# An antibody Fv against tubulin-specific chaperone A

Target, tubulin-specific chaperone A from Eurotiomycetidae: MAPRSQLEIATSAVQRLVKEEASYRREAEQQKERIKKLEAQDASTDENRDYMLKQERLALEETERIFPSLKQKIEESIAKLNGLLVEEGKKGAESNVEHINAAKEAIANARVAEREIA

Starting Fv: VH: QVQLVQSGAEVKKPGSSVKVSCKASGGIFSEDIYSWVRQAPGQGLEYLGWIYHGKGETKYNEKFKGRVTITADKSTSTAYMELSSLRSEDTAVYYCARLIKRRFIGFVSIYWGQGTMVTVSS VL: DVVMTQSPLSLPVTLGQPASISCRSSQSLDSDGGSSDLYWFQQRPGQSPRRLIYKAFIRYSGVPDRFSGSGSGTDFTLKISRVEAEDVGVYYCMQLLHDPYTFGQGTKLEIK

Modelled complex:
């Protein structure tokens, strides 16, 4: 039960943010699909249709407001993890290759998630 | 804009019951959860229970099991909390809170009512 | 039940100085979706609770950017970069992952 290194902790933090971004993106996609479905309905066939459409549009706006904060958090977490990678590299032969590789992969995935944020 | 409007302050005698209402303006989806929370004078927040508005499913804090009943009326977009067998220590401000659960991201939207003062005294 | 422990319980701060409030949970608040189900609320004197932060670090609309949240797992922090007079009140953390939902004891912020 040795404590996790700062490199491992920061790697996990980045991985969780990538997962979080994917969850918010999926929510926004589902909301857009529901809006499109409601827009295609004939308003005369369901008196609640206009009300539901208004509520779904507000929900989408709420979800989309999250992404600027999430993008900033991802950028900050990548910067922290890069700093820890530099420190691990200074250990030379004593560095942990598995932890370095996991951190590099986490950064690559986080850069993709960051680019997906418009 | 969602607003929660609670019923007015009440003065009650020990042993009686109180029923507090919480009306949501701006429309309600069946996925909304209404929670009830109280705050005794000078004290912190204490969770009572919740109701899943459209389904009628309820959950209660075990501390209050048997004394708290939470209900909802979908046609009026109103949730109710009834506390029975009142004691002086039940004197508190009672809040409703609306929690909107999203499919993939869980709770995001949390709205609070203005509070209802319930005073229990002989 | 998940125990939420705040520190400090009383926080006198000089205007314009930073403030930091800790919240620790007895169980992890990390959800399967990657977020932490930890929320911060402000209660000004005589008012109902006001939402500040959701999912550990995301500000609600209308919350000034001097408020920030951080943390994951069991250890969370609310920071105010420069305290203003309007920030006086009690700050609560709340978890919405484990039933029953639970709150911290509150941290009373005062201007000294």
């Amino acid at each position: 039960m040795a404590p996790r290194s700062q490199l491992e902790i920061a790697t996990s933090a980045v991985q969780r943010l990538v997962k979080e971004e994917a969850s918010y993106r999926r929510e926004a996609e589902q909301q857009k699909e529901r809006i499109k479905k409601l827009e295609a309905q004939d308003a005369s066939t369901d008196e609640n249709r206009d009300y539901m459409l208004k509520q779904e549009r507000l929900a989408l706006e709420e979800t989309e407001r999250i992404f600027p904060s999430l993008k900033q958090k991802i950028e900050e977490s990548i910067a922290k993890l890069n700093g820890l990678l530099v420190e691990e590299g200074k250990k030379g032969a004593e560095s942990n290759v598995e932890h370095i590789n996991a951190a590099k992969e986490a950064i690559a995935n986080a850069r993709v998630a960051e680019r997906e944020i418009a | 804009q969602v607003q929660l409007v609670q019923s007015g302050a009440e003065v009650k005698k020990p042993g009686s019951s109180v029923k507090v209402s919480c009306k949501a303006s701006g429309g309600i989806f069946s996925e909304d959860i209404y929670s009830w929370v109280r705050q005794a004078p000078g004290q912190g927040l204490e969770y009572l229970g919740w109701i899943y508005h459209g389904k009628g499913e309820t959950k209660y804090n075990e501390k209050f099991k048997g004394r708290v009943t939470i209900t909802a009326d979908k046609s009026t977009s109103t949730a109710y909390m009834e506390l029975s067998s009142l004691r002086s220590e039940d004197t508190a401000v009672y809040y409703c809170a609306r929690l909107i659960k999203r499919r993939f991201i869980g709770f995001v939207s949390i709205y609070w009512g203005q509070g209802t003062m319930v005073t229990v005294s002989s | 039940d998940v125990v939420m422990t705040q520190s400090p319980l009383s926080l006198p701060v000089t205007l314009g100085q930073p403030a930091s409030i800790s919240c620790r949970s007895s169980q992890s608040l990390d959800s399967d979706g990657g977020s932490s189900d930890l929320y911060w609320f402000q209660q000004r004197p005589g008012q109902s609770p006001r939402r500040l932060i959701y999912k550990a670090f995301i500000r609600y609309s209308g919350v000034p950017d001097r408020f920030s949240g951080s943390g994951s797992g069991t250890d969370f922090t609310l920071k105010i970069s420069r305290v203003e007079a309007e920030d006086v009140g009690v700050y609560y953390c709340m978890q919405l992952l484990h039933d029953p939902y639970t709150f911290g004891q509150g941290t009373k912020l005062e201007i000294k």

The site lay across the target's helices. Heavy CDR-H3 reached target S23, Y24, R26, E27, Q30 and E62, while heavy CDR-H1 met Y51 and Q55. Light CDR-L1 ran from target R16 to S23, and light CDR-L2 rested on a patch that included L17 and L70.

All structures and binding outcomes here came from computation, not experiment. Numbering is sequential along each chain; binder residues are marked heavy or light, and unmarked residues belong to the target. Each variant was built on, and compared with, the best design so far, called the template.

## CDR-L1 and the flanking contacts

Light G33H came first, and predicted binding went up. The histidine kept the backbone hydrogen bond that glycine had made to target S23, so the contacts did not explain the gain. Replacing a flexible glycine may have steadied the loop. This variant became the template.

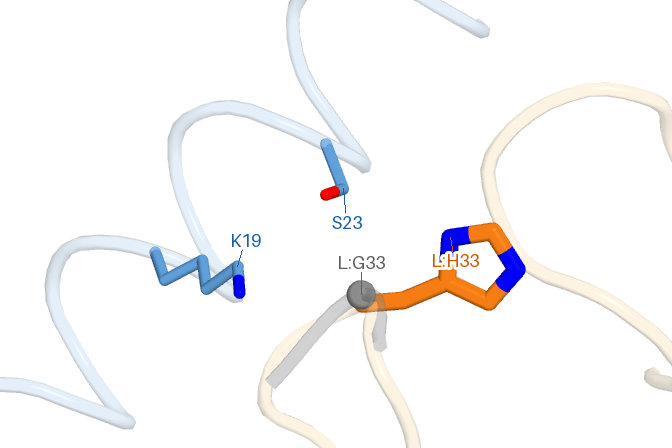
Light G33H beside target K19 and S23, with the old residue gray, the new side chain orange and target residues blue. Throughout, dashed lines are the polar contacts of just the one model drawn; the text follows the consensus of the predictions, so the two can differ.

With heavy G27Y + light G34L + light Y54E + light Y60W, the Fv was expected to bind far less tightly. Heavy Y27 packed against target Q55 and L58 but gave up a backbone hydrogen bond to Y51, while light L34 kept its backbone bond to R16. Light E54 traded packing on I66 for a salt bridge with R65, which light W60 also touched.

Elsewhere, heavy F107 reached I66 and light S35 gained hydrogen bonds to E20. However, heavy R103 and heavy F104 both lost their backbone bonds to E27, and the phenylalanine left R26. The disturbance to CDR-H3 may have outweighed the new contacts, though no single swap could be blamed. None was kept.

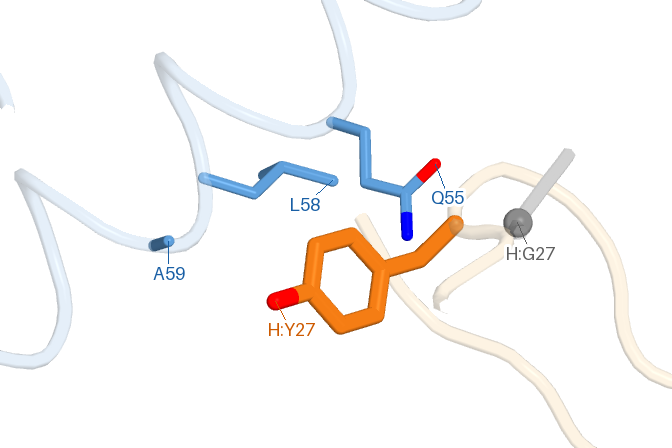
Heavy G27Y with target Q55, L58 and A59, the old binder laid onto the new pose.

## CDR-H3 at target E27

If heavy F104K went ahead, the template was predicted to remain by far the better binder. The phenylalanine had lain against target R26, E27 and Q30 and made a backbone hydrogen bond to E27; lysine only grazed E27. Heavy R103 lost its own bond to E27 and settled against the like-charged R34. Heavy R102 gained contact with A59, but heavy G27 let go of Y51 and light F57 of E20.

Although lysine might seem a natural partner for glutamate, this position apparently needed a broad ring to cover the hydrocarbon stems of polar side chains. The phenylalanine stayed.

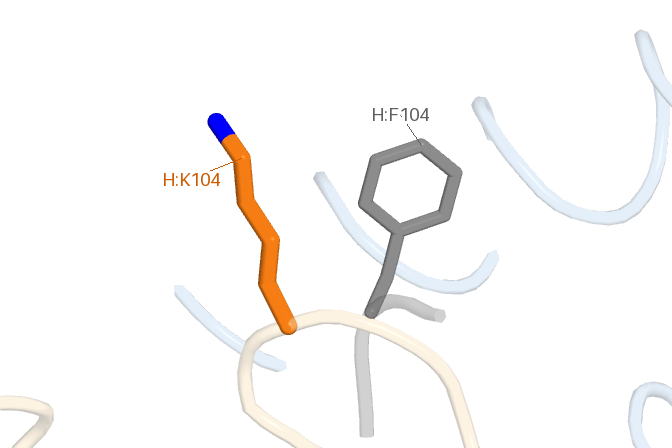
Heavy F104K, the old binder laid onto the new pose, with no target residue close enough to draw.

Computed binding strength for heavy R102H was far lower than for the template. The arginine had packed against target E27 and formed a salt bridge with E62; with histidine, the Fv could not be placed reliably. Being shorter and mostly uncharged, histidine probably lacked the reach or charge to serve this acidic stretch. The swap was dropped.

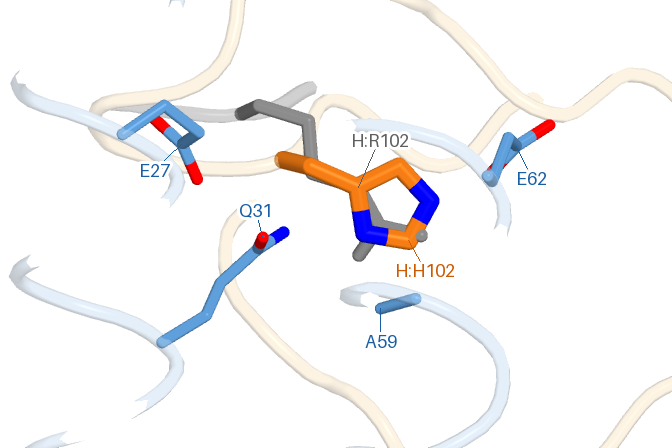
Heavy R102H laid onto the earlier design's pose, among target E27, Q31, A59 and E62.

## The light-chain surface and neighbouring heavy loops

For heavy R103S + light D32W + light Y54W + light S61E, predicted binding fell steeply. In the template, heavy R103 and light D32 made backbone hydrogen bonds to target E27 and K19, respectively, while light Y54 leaned on I66 and light S61 on R65. The variant gave no dependable pose, so the fate of those contacts was unknown. The template stood.

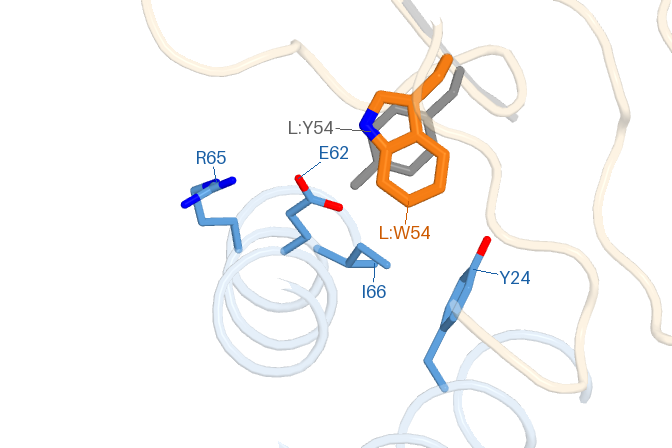
Light Y54W with target Y24, E62, R65 and I66.

With heavy R102S + light D30Q + light G34R + light I58Y, much weaker binding was expected. The swaps removed the charges behind two salt bridges, heavy R102 to target E62 and light D30 to R16. They also placed an arginine where light G34 had bonded to the positive R16, and enlarged light I58, which now lay against I66. Poorer charge matching was a plausible cause, but the modelled complex was too uncertain to confirm it. All four were set aside.

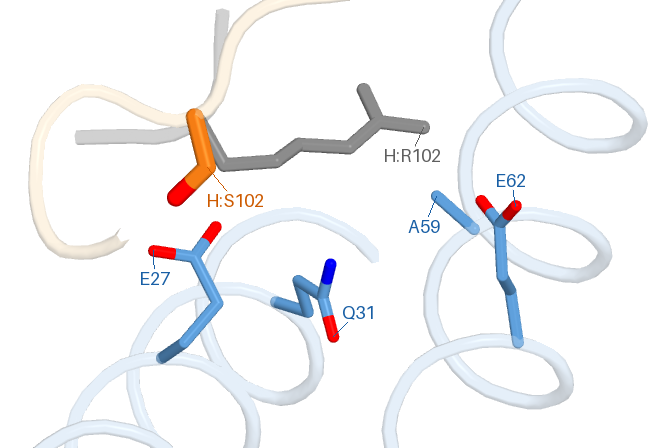
Heavy R102S laid onto the earlier design's pose, near target E27, Q31, A59 and E62.

Were light Y60E adopted, the template would be the stronger binder by a wide predicted margin. The tyrosine had no lasting target contact, yet replacing it left no trustworthy pose, so contacts alone offered no explanation. The ring may have supported its loop, or the added negative charge may have been unwelcome near target E62. Tyrosine was retained.

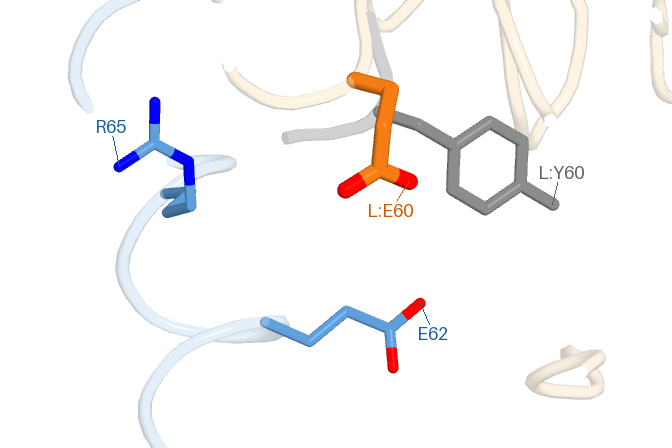
Light Y60E with target E62 and R65.

Modelled binding strength for heavy G26I + heavy R103N + light Y54H + light Y60V was far below the template's. Heavy G26 and heavy R103 had made backbone hydrogen bonds to target Y51 and E27, respectively; light Y54 had covered I66, and light Y60 had no regular partner. Side chains can influence backbone bonds by altering loop shape, but without a credible pose the cause remained open. Nothing was carried forward.

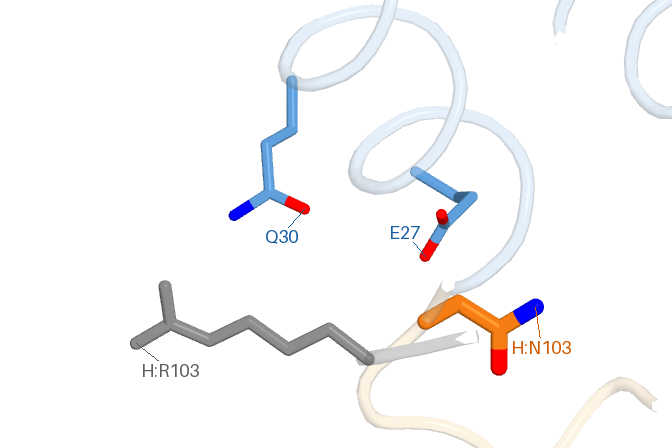
Heavy R103N laid onto the earlier design's pose, beside target E27 and Q30.

For heavy R102G + light G34N + light R59K + light Y60E, computed binding dropped sharply. No clear binding arrangement emerged. Heavy R102 had spanned target E27 and E62, and light G34 had bonded to R16, whereas light R59 and light Y60 had no persistent contacts. Light Y60E had already been damaging alone, and losing heavy R102 probably added to the trouble. The template was unchanged.

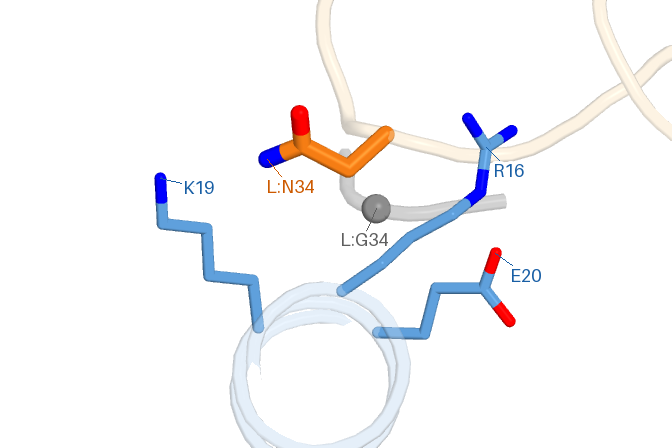
Light G34N with target R16, K19 and E20.

## Along CDR-H3 and its surroundings

With heavy R102M + heavy V108L + light D32Q + light S61W, the Fv was expected to hold the target far more weakly. Heavy R102 and heavy V108 had both met target E62, light D32 had bonded to K19, and light S61 had touched R65. Their replacements could not be located with confidence. Methionine offers much of arginine's length without its charge, hinting that length was insufficient, although the other swaps clouded that inference. The variant was discarded.

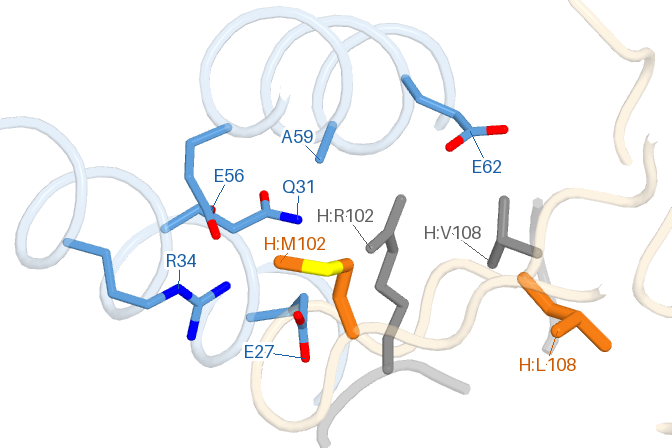
Heavy R102M + heavy V108L laid onto the earlier design's pose, with target residues including E27, A59 and E62.

If heavy F104Y + heavy V108G + heavy S109L + heavy I110E went ahead, the template was predicted to bind far better than the variant. Heavy F104 had covered target R26, E27 and Q30; heavy V108 had packed against E62, heavy S109 had hydrogen-bonded to it, and heavy I110 had no stable target contact. Removing a packing group and a hydroxyl while adding an acid could have spoiled the fit around E62, but the pose was unresolved. These swaps were left behind.

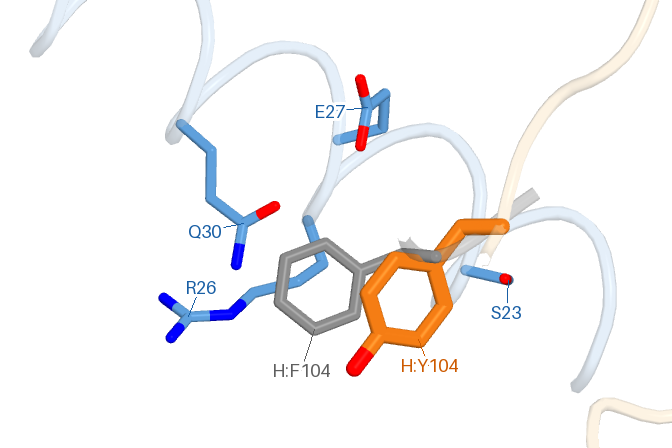
Heavy F104Y with target S23, R26, E27 and Q30.

Predicted binding strength for heavy E31R + heavy F104Y + light D30V + light I58L was higher than for the template. Heavy Y104 preserved the packing on target R26, E27 and Q30 and the backbone bond to E27, suggesting that the preceding variant had suffered from its other swaps. Light V30 lost the salt bridge to R16 but still packed against it, and light L58 stayed on I66. Heavy position 31 had no consistent contact before or after in this comparison. No swap could be credited individually, and all four entered the template.

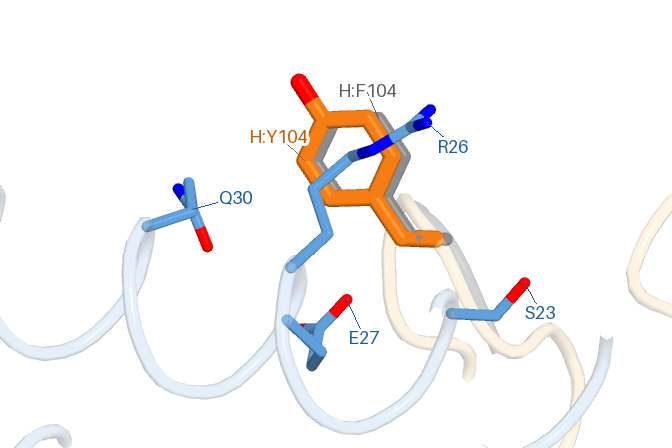
Heavy F104Y with target S23, R26, E27 and Q30.

## CDR-H2 and CDR-L1

For heavy H53P, predicted binding rose. Neither histidine nor proline held a steady contact with the target, so any explanation was indirect. Proline restricts the backbone and may have favored a useful shape of CDR-H2. The swap joined the template.

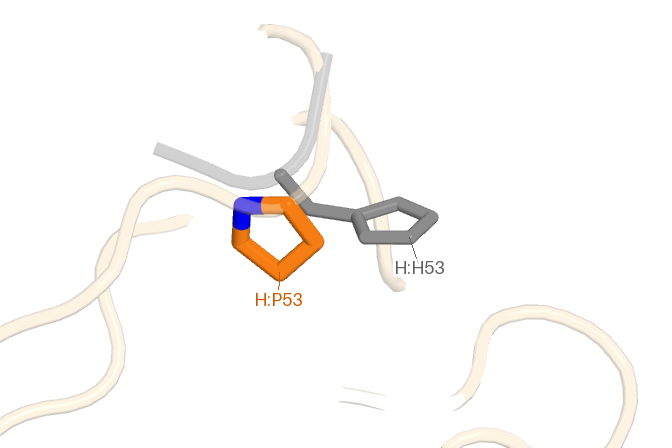
Heavy H53P, with no target residue close enough to draw.

With light D32Q, the Fv was expected to bind about as tightly as before. Both residues made a backbone hydrogen bond to target K19, which suggested that the negative charge contributed little despite the nearby lysine. The template kept its aspartate.

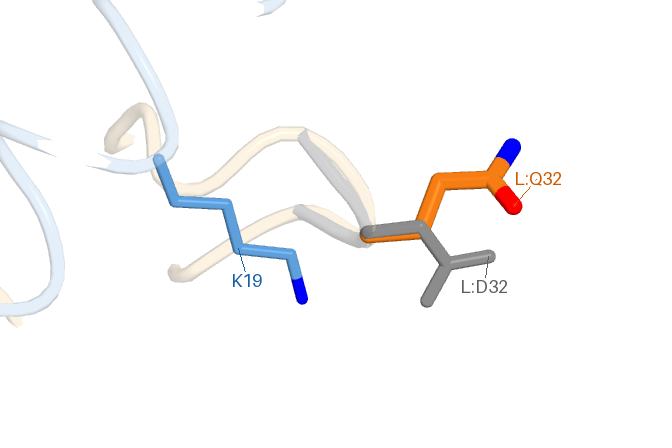
Light D32Q beside target K19.

Were light V30W adopted, the template was predicted to remain the better binder. Tryptophan still packed against target R16, but three other contacts disappeared: the backbone-to-backbone hydrogen bond from light H33 to E20, the packing of light L58 on Y24, and the hydrogen bond from light S72 to R16. The bulky ring probably nudged the light chain out of position. Valine stayed.

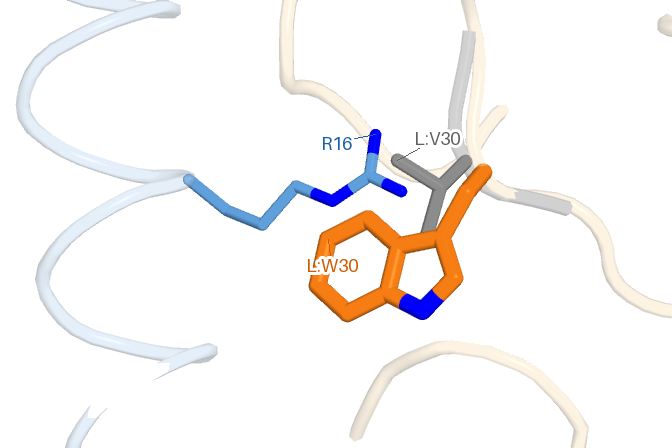
Light V30W beside target R16.

## The interface as a whole

The best design carried heavy E31R + heavy H53P + heavy F104Y + light D30V + light G33H + light I58L and was predicted to bind far better than the starting Fv. In its confidently modelled complex, heavy R31 formed a salt bridge with target E56, a contact not evident when that swap was introduced. Heavy R102 still packed against E27 but no longer showed the salt bridge to E62.

Final Fv: VH: QVQLVQSGAEVKKPGSSVKVSCKASGGIFSRDIYSWVRQAPGQGLEYLGWIYPGKGETKYNEKFKGRVTITADKSTSTAYMELSSLRSEDTAVYYCARLIKRRYIGFVSIYWGQGTMVTVSS VL: DVVMTQSPLSLPVTLGQPASISCRSSQSLVSDHGSSDLYWFQQRPGQSPRRLIYKAFLRYSGVPDRFSGSGSGTDFTLKISRVEAEDVGVYYCMQLLHDPYTFGQGTKLEIK

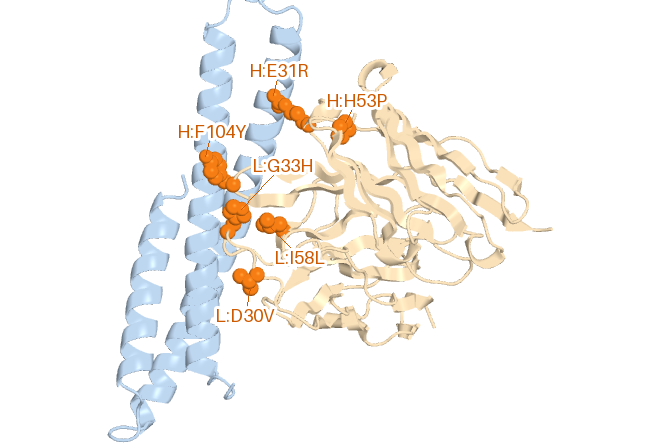
The whole final complex, with the target pale blue, the binder pale orange and side chains that differ from the start as orange spheres.

The predictions favored a binder anchored by CDR-H3 around target E27. That meant an aromatic ring at heavy 104, arginine at heavy 102, backbone hydrogen bonds from heavy 103 and 104, and hydrophobic packing by heavy I105, which was never varied. Light Y54, light L58 and the likewise untested light F57 supplied aromatic and aliphatic cover for target L17, Y24, I66 and L70. Along target R16 to S23, the models favored histidine at light 33 and compact valine over tryptophan at light 30, while accepting aspartate or glutamine at light 32. Away from direct contact, they preferred proline at heavy 53.

The swaps to avoid, on these predictions, were lysine at heavy 104, loss of arginine at heavy 102, glutamate at light 60 and a bulky ring at light 30, along with combinations that gained outlying contacts while loosening the backbone's hold on target E27.